# Side-chain swaps in a minibinder against Ependymin-related protein 2

The target is Ependymin-related protein 2 from Haliotis asinina.

Target sequence: CCPPSRFNAFQYVTIVNSTTRTRGLYYMVYDGPNERYLLTGDRLKNLYGTTRVIYDYKKGIAYNIDVQKRSCTTFPLHGKFEDQENVCVPRDAVYTGRSAYGFDQGALHSWSYEYNRTHPDGRHQNIETTVTKENCIPIVTTTISTDASGGNSLHILGYNDFYPGIRDISMLEIPSYCRA

Starting minibinder: DIELFMDAPLFLIFFPHLKDSPNFSVDKDGNSYFELEGKKRKITLEEIWDEDSGFADEVRMRLEPV

All structures and binding effects described here are predicted by computation, not measured.

## Trial 1: p.Leu18Val + p.Met61Val

The pair p.Leu18Val + p.Met61Val ranks worse than the starting design, which remains the parent, meaning the best design so far. The swaps shorten hydrophobic side chains in the binder's helix 1 and strand 5. Neither design is placed reliably on the target, so contacts cannot explain the decline.

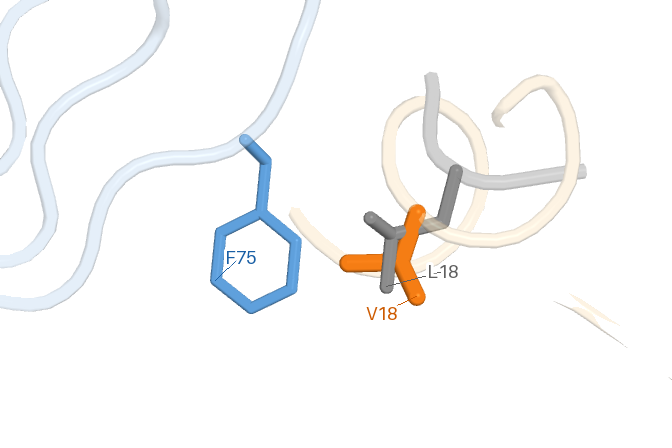
The swap p.Leu18Val is shown with target Phe75, with the old side chain in gray, the new one in orange and the target in blue. Each close-up shows one of several predicted models, with close polar atoms joined by dashes; a bond that most other predictions lack is treated as absent in the text.

## Trial 2: p.Leu10Pro + p.Lys19Gln + p.Ala56Leu + p.Asp57Ser

Combining p.Leu10Pro + p.Lys19Gln + p.Ala56Leu + p.Asp57Ser leaves the ranking about the same, and the parent stays. The binder gains a proline in helix 1 and a larger loop residue, and loses two charges. Its binding mode remains unresolved, and opposing effects could be cancelling.

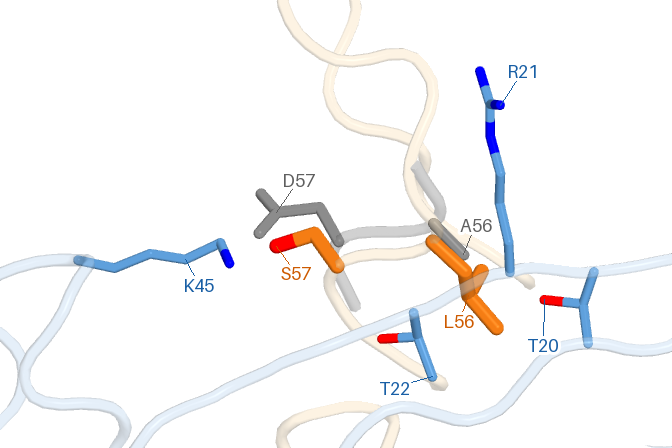
The swaps p.Ala56Leu + p.Asp57Ser appear with target Thr20, Arg21, Thr22 and Lys45.

## Trial 3: p.Asn23Tyr

The swap p.Asn23Tyr is computed to be unfavorable and is dropped. An aromatic ring replaces a small amide in a binder loop, but there is no dependable interface from which to read a cause.

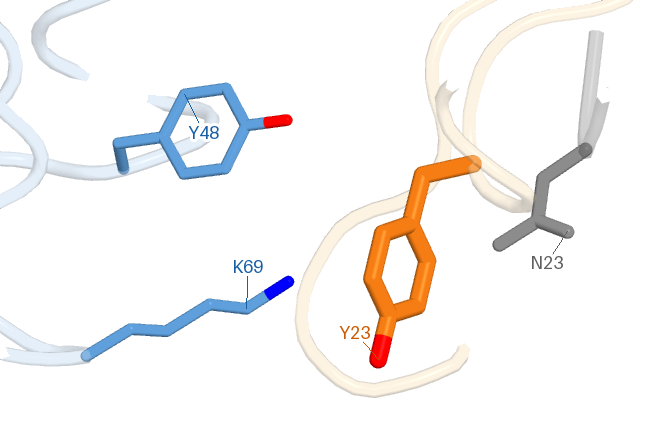
The swap p.Asn23Tyr is shown with target Tyr48 and Lys69, with the parent overlaid on the new pose.

## Trial 4: p.Ala8Pro + p.Pro22Glu + p.Trp49Tyr + p.Ala56Glu

With p.Ala8Pro + p.Pro22Glu + p.Trp49Tyr + p.Ala56Glu, the design ranks worse and is discarded. The binder's helix 1 acquires a proline, two loops become more acidic, and a ring in strand 4 shrinks. Placement is still uncertain, and no single swap can be blamed.

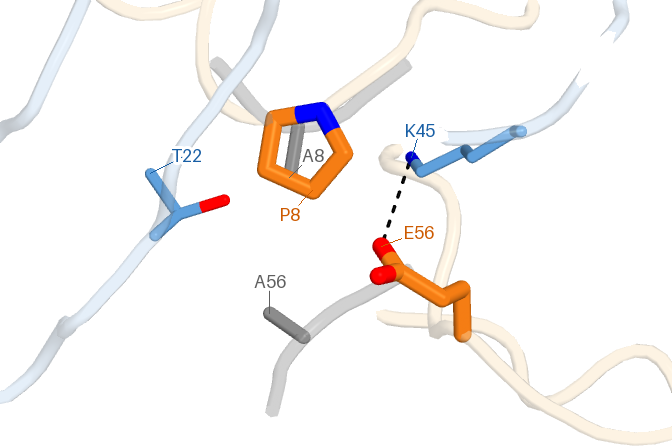
The swaps p.Ala8Pro + p.Ala56Glu appear with target Thr22 and Lys45, with the parent overlaid on the new pose.

## Trial 5: p.Met6Gln + p.Pro9Ser

The pair p.Met6Gln + p.Pro9Ser is computed to be unfavorable, so the parent stands. Nonpolar residues in the binder's strand 1 and helix 1 become polar. Lost hydrophobic surface is a possible reason, although no reliable complex supports it.

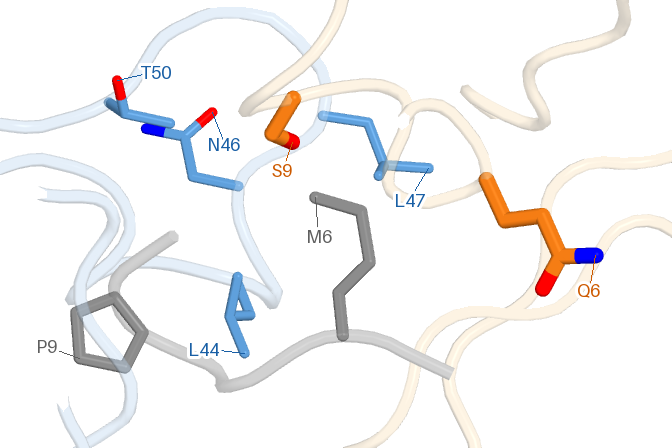
The swaps p.Met6Gln + p.Pro9Ser appear with target Leu44, Asn46, Leu47 and Thr50, with the parent overlaid on the new pose.

## Trial 6: p.Pro22Glu

Alone, p.Pro22Glu is essentially neutral and is not adopted. Trading a rigid binder loop residue for a flexible acid leaves the pose unsettled. The result suggests that the decline in trial 4 involves the other swaps.

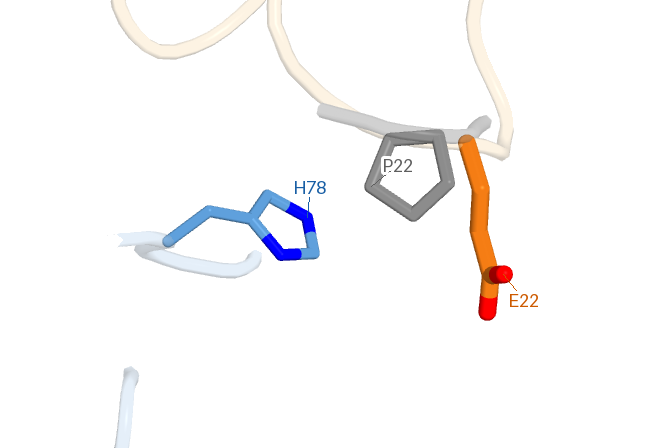
The swap p.Pro22Glu is shown with target His78.

## Trial 7: p.Leu4His + p.Leu12Tyr + p.Leu36Ala + p.Gly54Asp

The set p.Leu4His + p.Leu12Tyr + p.Leu36Ala + p.Gly54Asp ranks worse and is dropped. Three binder leucines become smaller or more polar, and a loop glycine becomes acidic. This could cost hydrophobic packing, but the pose is too uncertain to tell.

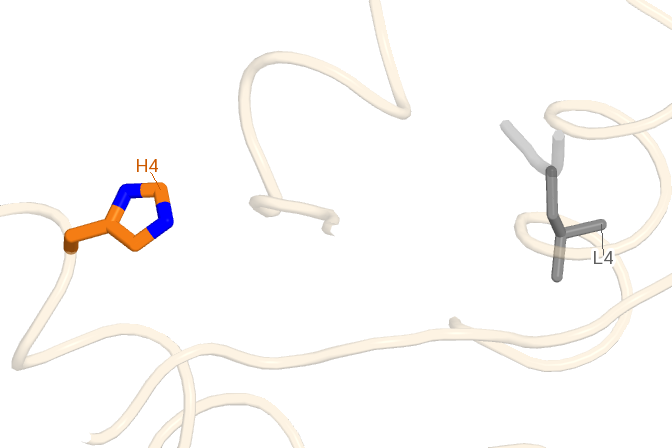
The swap p.Leu4His is shown with the parent overlaid on the new pose and no target residue near enough to draw.

## Trial 8: p.Phe55Asp + p.Ala56Glu

After p.Phe55Asp + p.Ala56Glu, the ranking is about level and the parent is retained. Two adjacent acids replace nonpolar residues in a binder loop, without giving the design a defined place on the target.

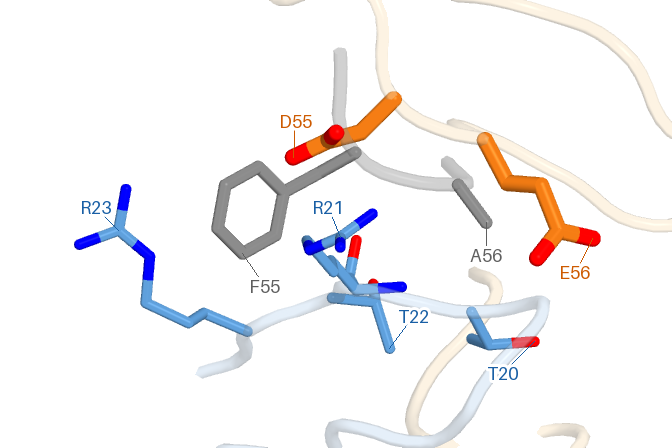
The swaps p.Phe55Asp + p.Ala56Glu appear with target Thr20, Arg21, Thr22 and Arg23.

## Trial 9: p.Ala56Leu

Alone, p.Ala56Leu ranks far better and gives the new parent. The binder now has a well-defined pose. Its loop residue Leu56 rests against target Thr20, forms a backbone-to-backbone hydrogen bond with target Arg21, and bonds through its backbone to target Thr22.

The larger nonpolar side chain plausibly helps seat the loop along this target strand, where threonine offers a methyl group for packing. Glutamate at this position, tried only alongside other swaps, brings no gain. Leucine also brings none in trial 2, so its companions there apparently mask the benefit.

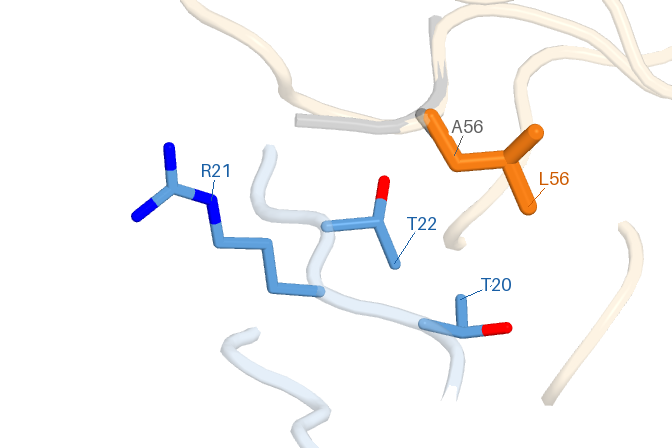
The swap p.Ala56Leu is shown with target Thr20, Arg21 and Thr22.

## Trial 10: p.Asp7Tyr + p.Leu12Phe

The pair p.Asp7Tyr + p.Leu12Phe is computed to be favorable and is carried forward. In strand 1, binder Asp7 touches and hydrogen-bonds to target Tyr26, but lies near the like charge of target Asp42. Its replacement, Tyr7, lies against target Gly41, Asp42 and Arg43, hydrogen-bonds to the backbone of target Leu25, and bonds through its own backbone to target Thr51. In helix 1, binder Phe12 keeps the leucine's contact with target Ile15 and also reaches target Thr20 and Thr22.

Elsewhere, binder Ile2 gains target Thr73, and binder Leu10 gains target Thr40 and Thr51. Losses include binder Leu56's contact with target Thr20 and binder Asp57's salt bridge to target Lys45. Relief of charge repulsion and broader aromatic packing may both help, but their shares cannot be separated.

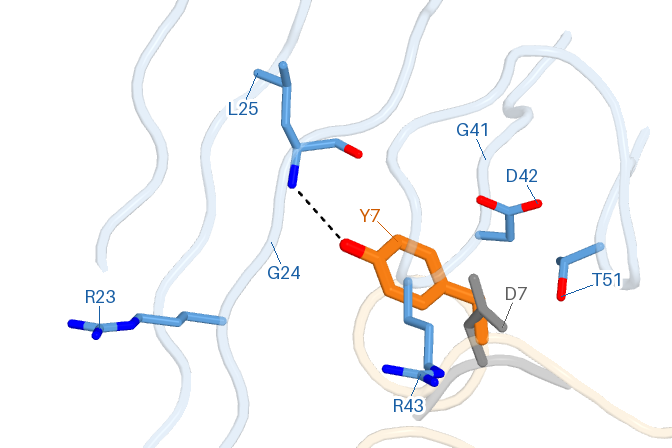
The swap p.Asp7Tyr is shown with target Arg23, Gly24, Leu25, Gly41, Asp42, Arg43 and Thr51.

## Trial 11: p.Glu47Tyr

With p.Glu47Tyr, the design ranks worse, and the parent stays. Neither residue at this strand 4 position makes lasting contact with the target. Binder Tyr7, however, gives up target Leu25 and Gly41 for target Leu47, and binder Leu4 replaces Ile2 against target Thr73. The penalty may therefore be indirect.

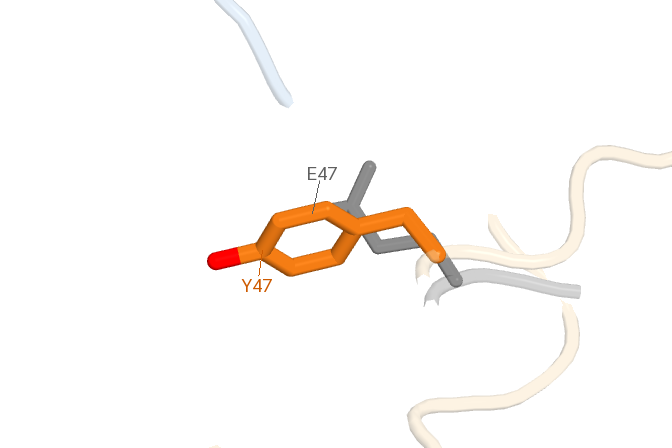
The swap p.Glu47Tyr is shown with no target residue near enough to draw.

## Trial 12: p.Lys40Ile + p.Glu64Lys

Together, p.Lys40Ile + p.Glu64Lys are computed to be strongly unfavorable and are dropped. The original residues, in binder strands 4 and 5, do not consistently touch the target, yet the variant loses its defined pose. Contacts do not explain this, though altered charge interactions within the binder might.

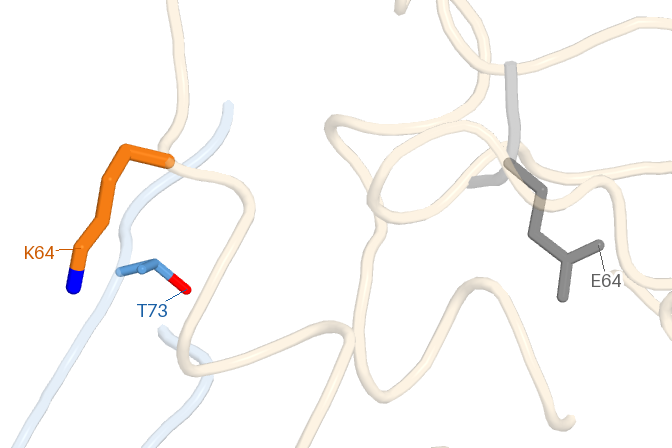
The swap p.Glu64Lys is shown with target Thr73, with the parent overlaid on the new pose.

## Trial 13: p.Phe5Leu

The swap p.Phe5Leu ranks about even with the parent and is not kept. In strand 1, binder Phe5 only grazes target Thr50, Thr51 and Lys69, whereas Leu5 sits against target Tyr48. Binder Asp50 gains a salt bridge to target Lys45, while binder Tyr7 loses its packing against target Asp42 and Arg43 and its bond to target Thr51. The gains and losses appear to offset each other.

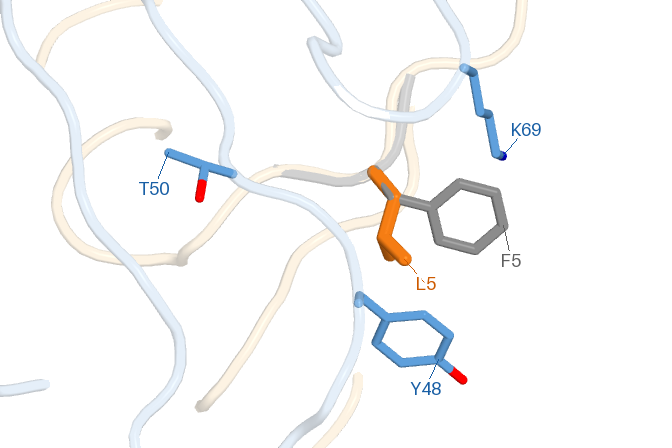
The swap p.Phe5Leu is shown with target Tyr48, Thr50 and Lys69.

## Trial 14: p.Phe5Leu + p.Pro16Lys

The combination p.Phe5Leu + p.Pro16Lys ranks far worse and is discarded. Binder Pro16, in helix 1, has no persistent target partner, but the variant can no longer be placed reliably. Because p.Phe5Leu alone is neutral, the loss points to Lys16 in this background, perhaps through altered helix geometry.

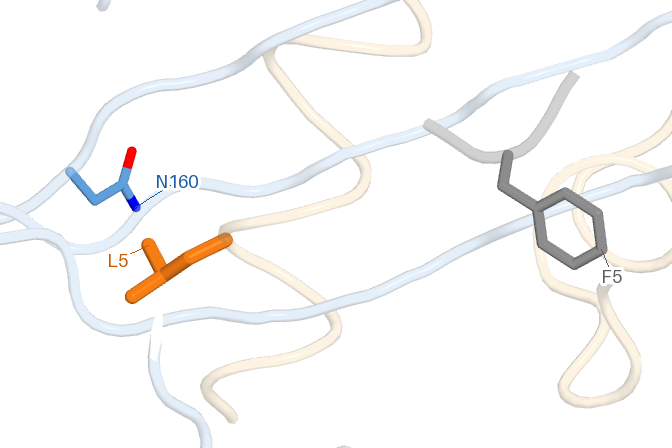
The swap p.Phe5Leu is shown with target Asn160, with the parent overlaid on the new pose.

## Trial 15: p.Glu37Asp + p.Lys40Ile + p.Glu47Tyr + p.Glu58Ala

The set p.Glu37Asp + p.Lys40Ile + p.Glu47Tyr + p.Glu58Ala makes little difference to the ranking, and the parent stands. Binder Tyr47 now meets target Thr20, while Ala58 in strand 5 loses the glutamate's glancing contact with target Thr50. Binder Asp37, in a loop, and Ile40 form no lasting target contacts. Binder Tyr7 again shifts from target Leu25 and Gly41 toward target Leu47. Tolerance of Ile40 here suggests that the drop in trial 12 involves p.Glu64Lys, alone or in combination.

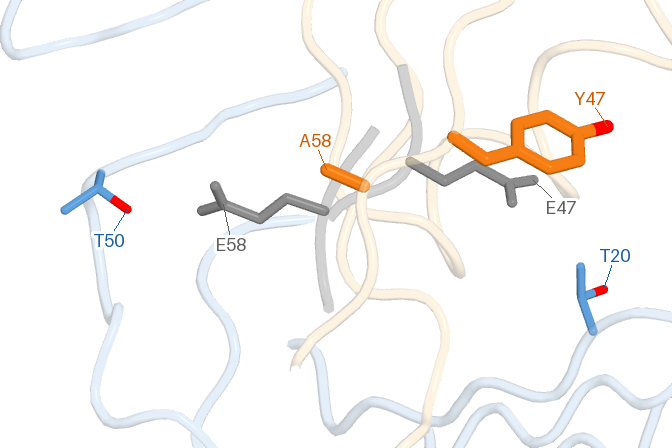
The swaps p.Glu47Tyr + p.Glu58Ala appear with target Thr20 and Thr50.

## Trial 16: p.Pro16Lys + p.Glu37Asp + p.Lys40Ile + p.Glu47Tyr

With p.Pro16Lys + p.Glu37Asp + p.Lys40Ile + p.Glu47Tyr, the design ranks better and becomes the parent. Of the four new residues, only Tyr47 consistently engages the target, lying against its Thr20. Binder Phe12 releases that threonine, binder Gly54 loses a backbone hydrogen bond to target Arg21, and binder Asp20 gains a salt bridge to target Arg123.

The new packing and charge pair may contribute, but no one swap earns the credit. Binder Tyr47 is unfavorable alone, and Lys16 is strongly unfavorable alongside Leu5, so their effects seem to depend on the surrounding sequence.

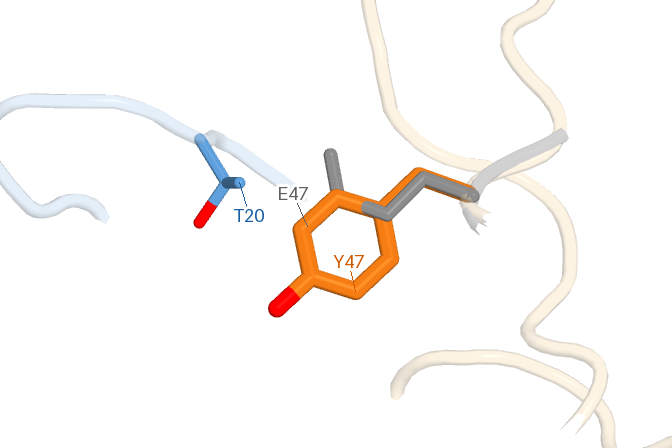
The swap p.Glu47Tyr is shown with target Thr20.

## Trial 17: p.Glu58Ala + p.Pro65Val

The pair p.Glu58Ala + p.Pro65Val is computed to be roughly neutral and is not adopted. Both sit in binder strand 5. In this parent, binder Glu58 lies against target Arg43 and forms a salt bridge with it, and alanine does neither. Position 65 has no regular target partner in either design. Binder Phe5 picks up contact with target Arg43, which may compensate, and the salt bridge appears dispensable here.

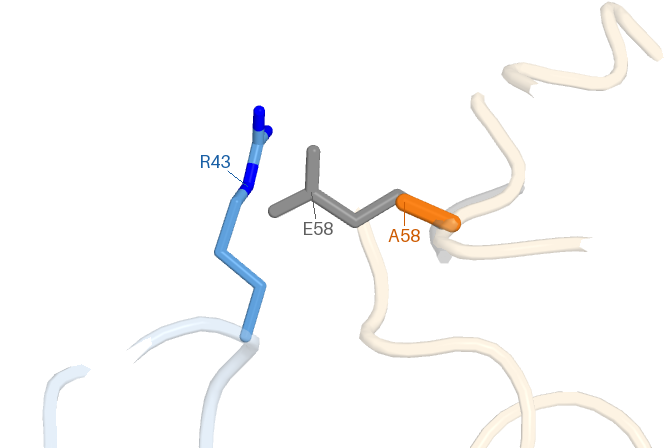
The swap p.Glu58Ala is shown with target Arg43.

## Trial 18: p.Leu18Phe + p.Leu36Met + p.Ser53Trp + p.Gly54Glu

The set p.Leu18Phe + p.Leu36Met + p.Ser53Trp + p.Gly54Glu ranks far worse and is dropped. Binder positions 18, in helix 1, and 36, in strand 3, touch target Phe75 before and after. In the binder's loop, Trp53 only brushes target Arg21, as the serine does, and Glu54 adds a backbone hydrogen bond to it.

Farther away, binder Tyr7 leaves target Asp42 and Arg43 for target Leu44 and Leu47, and binder Met6 loses target Thr51. Crowding around target Phe75 or loss of the flexible glycine might shift the binder, but the contacts do not single out a cause.

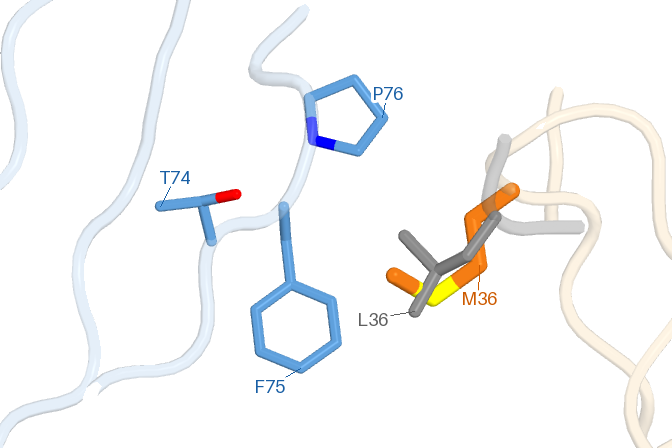
The swap p.Leu36Met is shown with target Thr74, Phe75 and Pro76.

## The best design and what the target favors

The best design comes from trial 16 and ranks far better than the start, with a confidently predicted interface. It carries p.Asp7Tyr + p.Leu12Phe + p.Pro16Lys + p.Glu37Asp + p.Lys40Ile + p.Glu47Tyr + p.Ala56Leu.

Final sequence: DIELFMYAPLFFIFFKHLKDSPNFSVDKDGNSYFELDGKIRKITLEYIWDEDSGFLDEVRMRLEPV

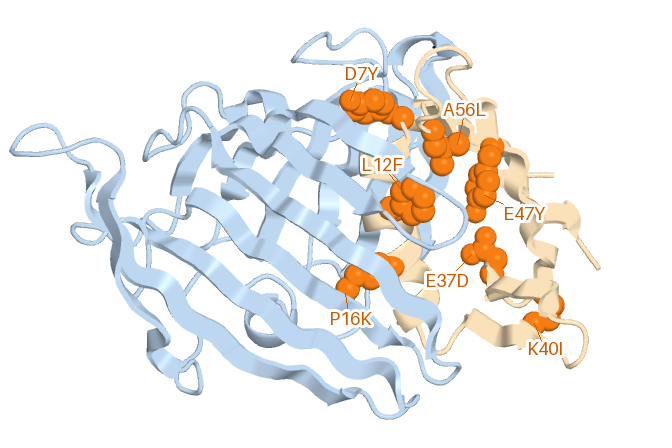
The whole final complex is shown with the target in pale blue, the binder in pale orange and side chains that differ from the start as orange spheres.

The predictions favor a largely hydrophobic binding face. Binder Pro9, Leu10 and Ile13 cover target Tyr26, with the latter two also reaching target Leu39. Binder Leu4, Phe14, Leu18, Phe34, Leu36 and Leu63 gather around target Phe75. Polar links supplement these patches, joining binder His17 to target Tyr57 and Glu85, and binder Asp20 to target Arg123.

Along target Thr20 to Arg23, the predictions favor nonpolar and aromatic residues combined with backbone hydrogen bonds. Leucine at binder position 56 is the one isolated gain, and binder Tyr47, Trp49 and Phe55 supply the packing there in the final model. Binder Tyr7 and Phe12 are favored as a pair, placing an uncharged ring beside target Asp42 and another against target Ile15 and Thr22.

The predictions argue for avoiding an acid beside target Asp42, and give no support to acids at binder positions 54 to 56. Lysine at binder position 64 and added bulk around target Phe75 are also suspect, although each is tested only with other swaps. Even swaps away from the interface can unsettle the modelled complex, so the favored residues are best treated as a combination.